Scientist: The site on this target, a NadR/Ttd14 AAA domain-containing protein from Rhodospirillales, is largely helical and mixes charged side chains with greasy ones. How does a nanobody cover such a surface without burying charges that have no partner? Here are the sequences, each numbered consecutively from its first residue rather than by an antibody scheme.

Target: MRVAITGSAGTGKTTVAKALAARADVAFVADGLRRRIEDGLVLGRLDRDQLKDLFEELYDEHQAELALAARMRGGAVSDRCCLDFLVLWLYHGLGDDDSRTAGLAHRAFRDLAEYGAVVVMPWGVLPPVDDGAPAANPWPQLHFHALFEGMARDHIEGRRLLRLPRDILDATARVDWIHARVSGDR

Starting nanobody: QVQLVESGGRLVQTGGSLRLSCAASGDTSNIKLTGWFRQAPGKEREFVAAIFVKTKSTYYADSVAGRFTISRDNAKNTVALQMNSLKPEDTAIYYCAADERFRGTDDWDYWGQGTQVTVSS

This is the structural model for those sequences.
């Protein structure tokens, strides 16, 4: 069982991913970007080459953690999808680097096959104050969401792409909804 | 080129505790994860524990989960394995390892020489 929870900051993805991993008794794979920000990284101070290096490094670490976690625990729930790092790449305007963009895109579209499910958190539905995240503004969330959906539509089978309903706001109810759809004969 | 040197292996009693340490030197800038493997006599080398350098996420084999704790001191380039509630089946040579490009296999890029842990009945 490999399940990714994707969404922009402020959508509740980390809370849901941790709780789902615990509920399913599988490994939790943390958001590497969040960890770096908590350790003092300021994205706005990075130049374009540093941002490219960062997102490629985050991609590599995410895939390494996912592979190890899934092997050791028979499954994993990850906070982010591999495709998230291509979304962030494009979100930050890095798509003008044709060769590195093509390389990252090729890997991301191929690696999507490793997920049994990818869960997309709804944008713009949670209050900004409870997450503690600085980017609770719904328009950056929509920007991330639109980029993710635009690319995921053609690269994930519809059966594996789960969209959490916008009207389910309670964290426990969110986890229940996902668990019912990803827990099966595992 | 990275060099890994383990220390701390010794004889301990069943139920005892032991802490292993591994010092990394050389060009460690590309190391993504570090960890421990072990090999008992007549057995294949098996994974024990890993820690990722940037995220500090930890992973354990089922046989040691809850008893062993991996930790990393990034300032000193060291990784440690705290082993509690030791059992005779934990007897093995313990290897420190590090990897730049983990792809889900036990074929990591760098290996230490090993340190012997013996747990007596």
């Amino acid at each position: 069982m490999r399940v990714a929870i994707t969404g922009s900051a402020g959508t509740g993805k980390t809370t849901v991913a941790k709780a789902l991993a615990a509920r399913a008794d599988v490994a939790f794979v943390a958001d590497g970007l969040r960890r770096r920000i908590e350790d003092g990284l300021v994205l706005g101070r990075l130049d374009r080459d540093q941002l490219k290096d960062l997102f490629e490094e985050l991609y590599d670490e995410h895939q390494a953690e996912l592979a190890l976690a899934a092997r050791m625990r028979g499954g994993a729930v990850s906070d982010r999808c591999c495709l998230d790092f291509l979304v962030l790449w494009l979100y930050h305007g890095l798509g003008d680097d044709d060769s590195r963009t093509a390389g990252l895109a090729h890997r991301a579209f191929r690696d999507l096959a490793e997920y049994g499910a990818v869960v997309v958190m709804p944008w713009g539905v949670l209050p900004p104050v409870d997450d503690g995240a600085p980017a609770a503004n719904p328009w950056p969330q929509l920007h991330f969401h639109a980029l993710f959906e635009g690319m995921a539509r053609d690269h994930i089978e519809g059966r594996r792409l789960l969209r959490l309903p916008r009207d389910i706001l309670d964290a426990t109810a969110r986890v229940d909804w996902i668990h019912a759809r990803v827990s099966g004969d595992r | 080129q990275v060099q890994l040197v383990e220390s701390g292996g010794r004889l301990v009693q069943t139920g005892g505790s032991l802490r292993l340490s591994c010092a990394a030197s050389g060009d460690t800038s590309n190391i993504k994860l570090t960890g421990w493997f072990r090999q008992a006599p007549g057995k294949e080398r098996e994974f024990v524990a890993a820690i990722f350098v940037k995220t500090k996420s930890t992973y354990y084999a089922d046989s040691v989960a809850g008893r062993f704790t991996i930790s990393r001191d990034n300032a000193k380039n060291t990784v440690a394995l705290q082993m509690n509630s030791l059992k005779p089946e934990d007897t093995a040579i313990y290897y420190c390892a590090a990897d730049e490009r983990f792809r889900g296999t036990d074929d990591w890029d760098y290996w230490g020489q090993g340190t012997q842990v013996t747990v007596s009945s």

Colleague: It depends on which side chain goes where. All the structures and effects here are computed from predicted interfaces, not measured.

Scientist: Take the binder mutation Y59I, in CDR2. What happens?

Colleague: It comes out behind the starting design in the prediction. Y59 hydrogen-bonds to the target's E65 and lies against its L68 and A69. Isoleucine has neither the hydroxyl nor the flat ring. The variant has no reliable pose, so blaming those losses is an inference.

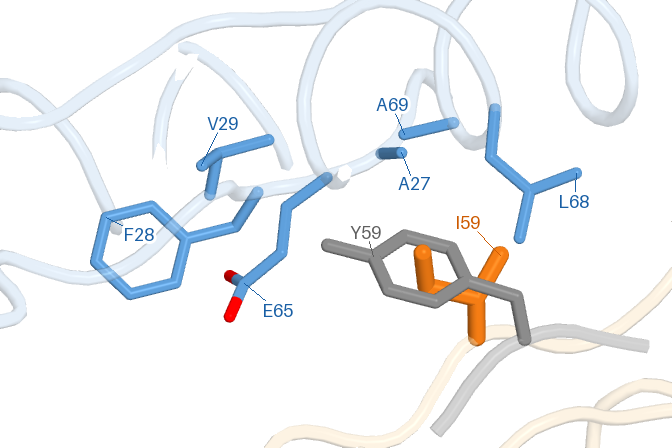
Y59I near target E65, L68 and A69, with the old side chain gray, the new one orange and target residues blue. Only one of the repeated predictions is pictured each time, with dashes for its possible hydrogen bonds; the text follows the consensus of the predictions, so the two can differ.

Scientist: What about T55I, in the same loop?

Colleague: Predicted affinity falls. T55 makes a backbone hydrogen bond with target R35, and both touches and hydrogen-bonds to target E65. The variant's placement is uncertain, but isoleucine would put hydrocarbon where a hydroxyl can satisfy that carboxylate.

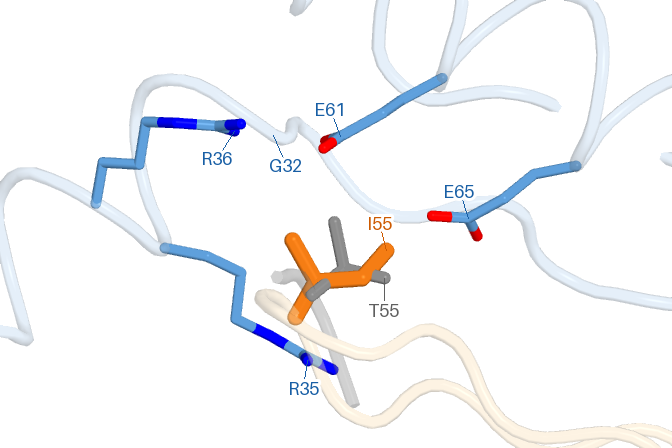
T55I, overlaid on the earlier pose, near target R35, E61 and E65.

Scientist: And S57F?

Colleague: That is a large predicted loss. The binder's S57 also hydrogen-bonds to target E65. Phenylalanine cannot, and its ring may be too bulky for the space, though no trustworthy pose confirms a clash.

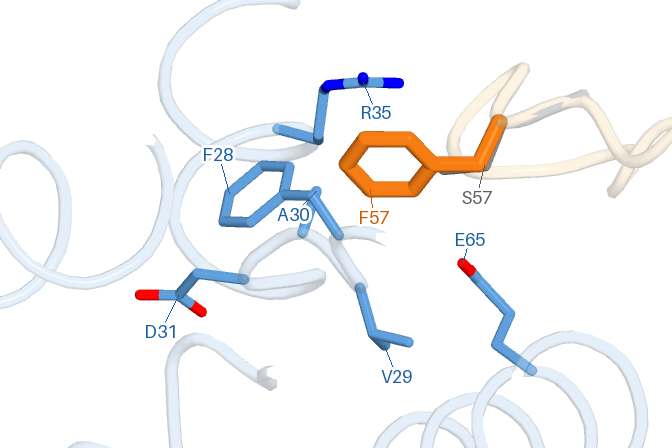
S57F, overlaid on the earlier pose, near target A30, R35 and E65.

Scientist: How does F102V do, over in CDR3?

Colleague: It is inferior by the score. F102 rests on target A64, A67 and L68, a nonpolar stretch of helix. Valine is hydrophobic too, but probably too short to cover it. The new contacts cannot be modelled with confidence.

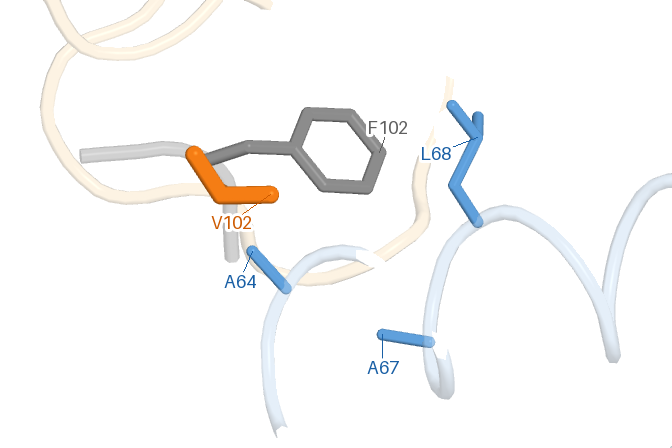
F102V near target A64, A67 and L68.

Scientist: Suppose the mutation is S57T.

Colleague: Predicted binding is weaker. Threonine keeps a hydroxyl that could serve target E65, so the added methyl group is the suspect, perhaps through crowding. Without a dependable pose, that remains a guess.

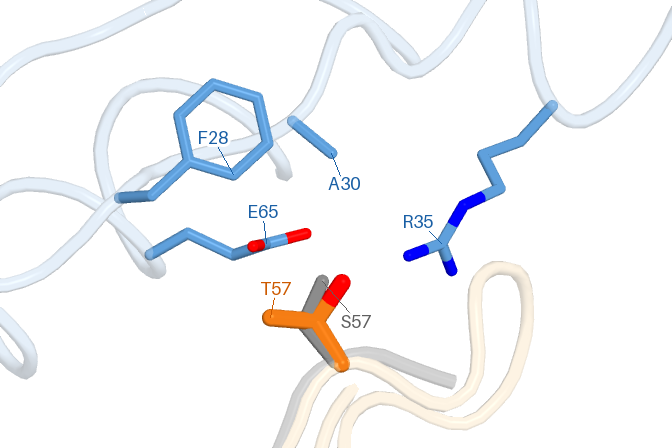
S57T, overlaid on the earlier pose, near target A30, R35 and E65.

Scientist: What do F52S and D106E do together?

Colleague: The variant comes out far behind in the prediction. F52, in CDR2, covers target A64, E65 and L68, while D106, in CDR3, forms a salt bridge with target R71. Serine gives up the ring, and glutamate keeps the charge but holds it farther out. The pose is unresolved, and either mutation could contribute.

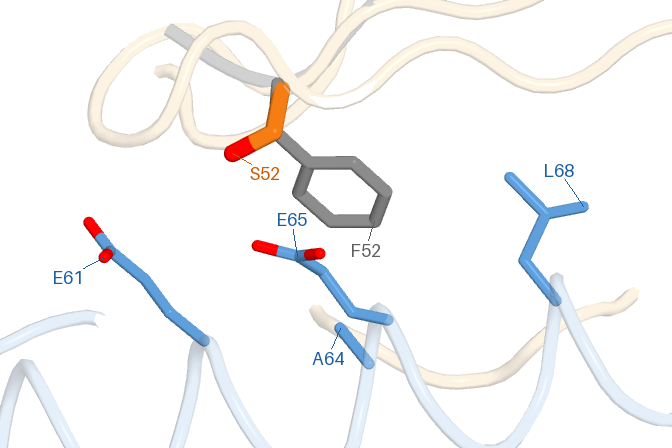
F52S, overlaid on the earlier pose, near target A64, E65 and L68.

Scientist: And Y59F with R103K?

Colleague: Predicted affinity drops, again with no convincing pose. Phenylalanine keeps the ring of Y59 but lacks the hydroxyl that bonds to target E65. The binder's R103 has no lasting contact with the target, so the hydroxyl is the likelier cause, although this pair does not isolate it.

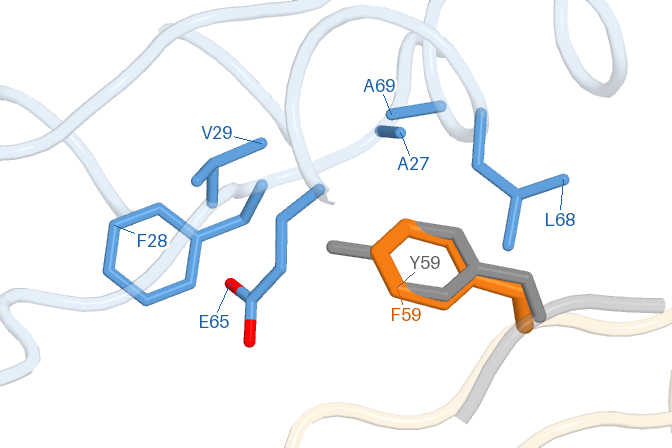
Y59F near target E65, L68 and A69.

Scientist: How about L33I with T55S?

Colleague: That is a predicted gain, and it becomes the best design so far. Position 33, in CDR1, only grazes target L68 before and after. S55 keeps the hydrogen bonds to target R35 and E65 and adds a backbone one to E61, though it no longer packs against E65. The binder's Y59 now does, while K54 loses its packing with target E61, and F102 with A67. Shedding a methyl may let the loop settle closer, but the credit belongs to the pair.

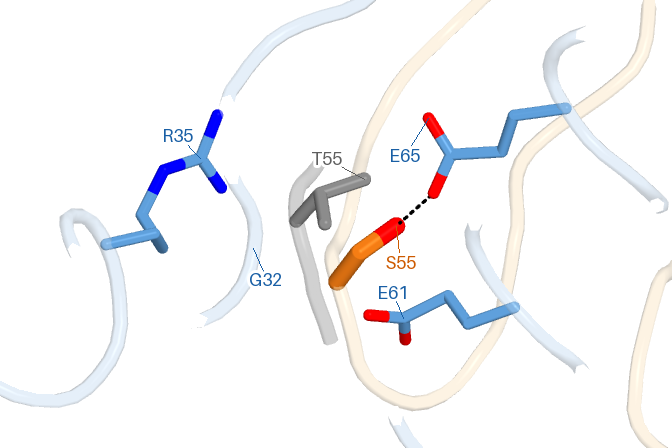
T55S near target R35, E61 and E65.

Scientist: From that design, what does S55Y do?

Colleague: Predicted binding is much weaker. Tyrosine has a hydroxyl, but at the far end of a large ring, where it probably cannot reproduce serine's close bond to target E65. The pose is unreliable, yet all the variants at this position fit a preference for a short side chain bearing a hydroxyl.

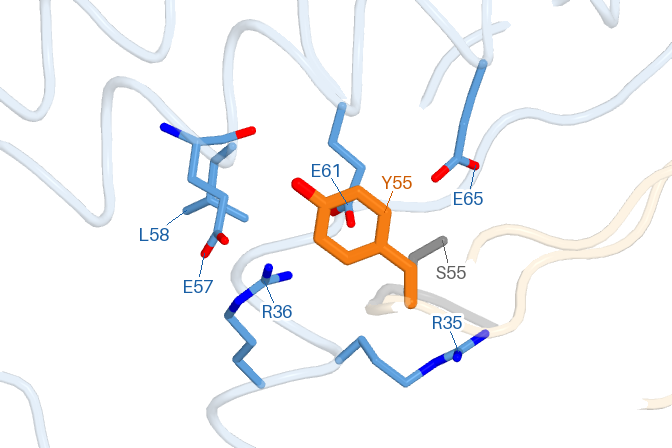
S55Y, overlaid on the earlier pose, near target R35, E61 and E65.

Scientist: And S57G combined with Y59F?

Colleague: It is far inferior by the score to the best design so far. Both mutations remove a hydroxyl that bonds to target E65, and glycine may also loosen the backbone. Leaving that carboxylate short of partners is a plausible cause, but there is no firm pose and the effects cannot be separated.

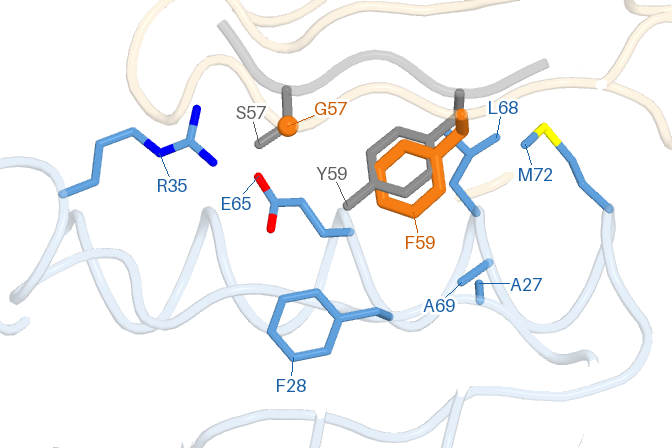
S57G and Y59F near target R35, E65, L68 and A69.

Scientist: What about G104F, in CDR3?

Colleague: Predicted affinity rises sharply, making this the best design so far. Glycine only brushes target A67 and R71, whereas F104 sits against A67 and makes a backbone hydrogen bond with R71. Elsewhere, the binder's K56 gains a salt bridge to target D39, F102 reaches target E57, and S55 loses its backbone bond to E61. The benefit may therefore come from a shifted fit as well as from covering more nonpolar surface.

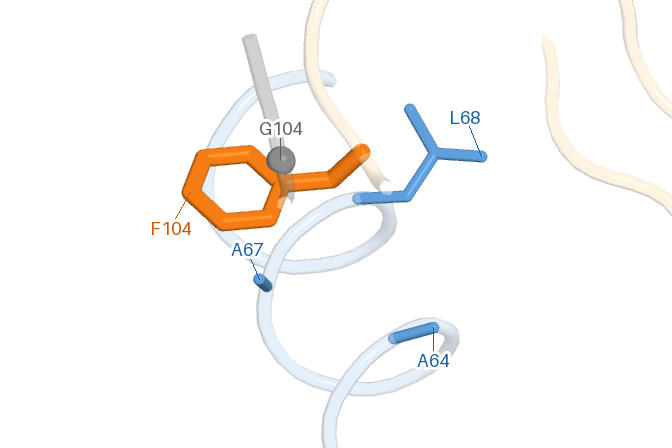
G104F near target A64, A67 and L68.

Scientist: Then F102Y with W108Y?

Colleague: The pair comes out ahead in the prediction and is carried forward. By this stage F102 lies along target E57, D60, E61 and A64, a mostly acidic strip. Tyrosine keeps that packing and adds a hydrogen bond to E57, and the binder's S55 regains its backbone bond to target E61. Position 108 makes no persistent contact with either side chain. The new hydroxyl is the natural explanation, though W108Y could act indirectly.

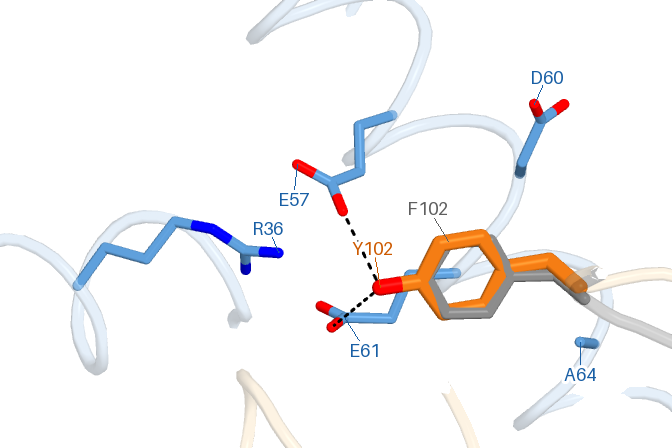
F102Y near target E57, D60, E61 and A64.

Scientist: What happens with F104G, which restores the original residue?

Colleague: Predicted binding is stronger, so this is now the best design so far. In the preceding design, F104 contacts target A67 and L68. Glycine only skims A64 and L68, but the neighbouring binder residue T105 now rests on L68. The contacts do not fully explain why adding and removing the ring both help. Its value seems to depend on the rest of CDR3, which now carries Y102 and Y108.

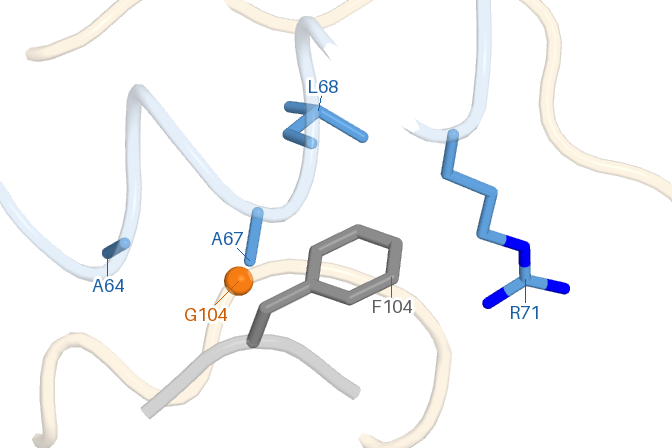
F104G near target A64, A67, L68 and R71.

Scientist: And S57T in this background?

Colleague: It is a predicted loss. T57 keeps the hydrogen bond to target E65 and even adds packing against it, so the contacts alone do not account for the result. The methyl may sit awkwardly beside the carboxylate. An extra contact is not necessarily a favourable one.

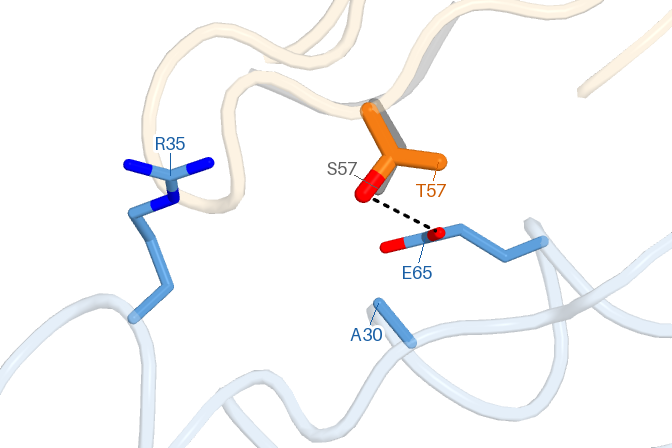
S57T near target A30, R35 and E65.

Scientist: How does F52N fare?

Colleague: Predicted affinity falls steeply. Asparagine puts a small polar amide in place of the ring that covers target A64, E65 and L68. No credible pose emerges, but this mutation stands alone, and it agrees with the earlier variant containing F52S in suggesting that the position needs a large nonpolar face.

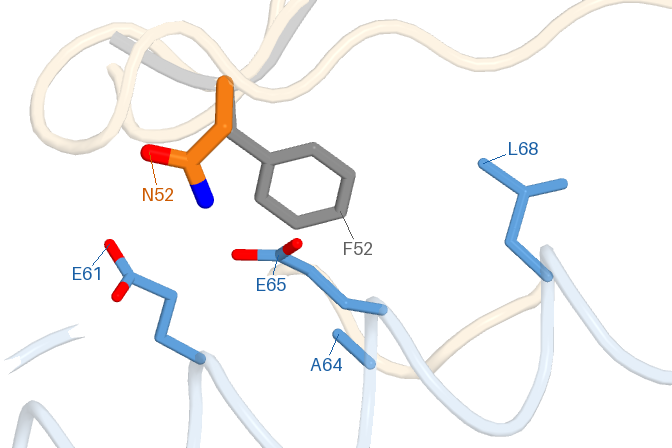
F52N, overlaid on the earlier pose, near target A64, E65 and L68.

Scientist: Which design is best overall?

Colleague: The one carrying L33I, T55S, F102Y and W108Y, with glycine back at 104. It comes out far ahead of the start in the prediction, and its interface is modelled with confidence.

Final nanobody: QVQLVESGGRLVQTGGSLRLSCAASGDTSNIKITGWFRQAPGKEREFVAAIFVKSKSTYYADSVAGRFTISRDNAKNTVALQMNSLKPEDTAIYYCAADERYRGTDDYDYWGQGTQVTVSS

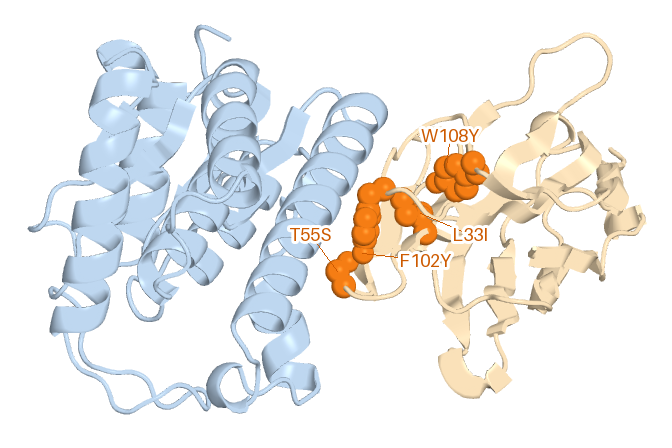
The final complex, with the target pale blue, the binder pale orange and the side chains that differ from the start as orange spheres.

Scientist: So what does this target want from a binder?

Colleague: The predictions favor hydroxyls around target E65, supplied by serines at binder positions 55 and 57 and tyrosine at 59. They favor aromatic cover for target L68 and its neighbours, from F52, Y59 and the framework's F47, which also reaches target M72. At binder position 102 they favor a ring, apparently best with a hydroxyl for target E57. With that tyrosine and Y108 present, glycine suits position 104, while T105 contacts target L68 and R71.

Around this core, the modelled salt bridges join binder K32 to target E57, K56 to D39, D62 to R73 and D106 to R71, though no variant tests any of them alone. The predictions argue against bulky side chains at binder positions 55 and 57, even an extra methyl at 57, small replacements for the rings at 52 and 102, and stripping away the hydroxyls that face target E65.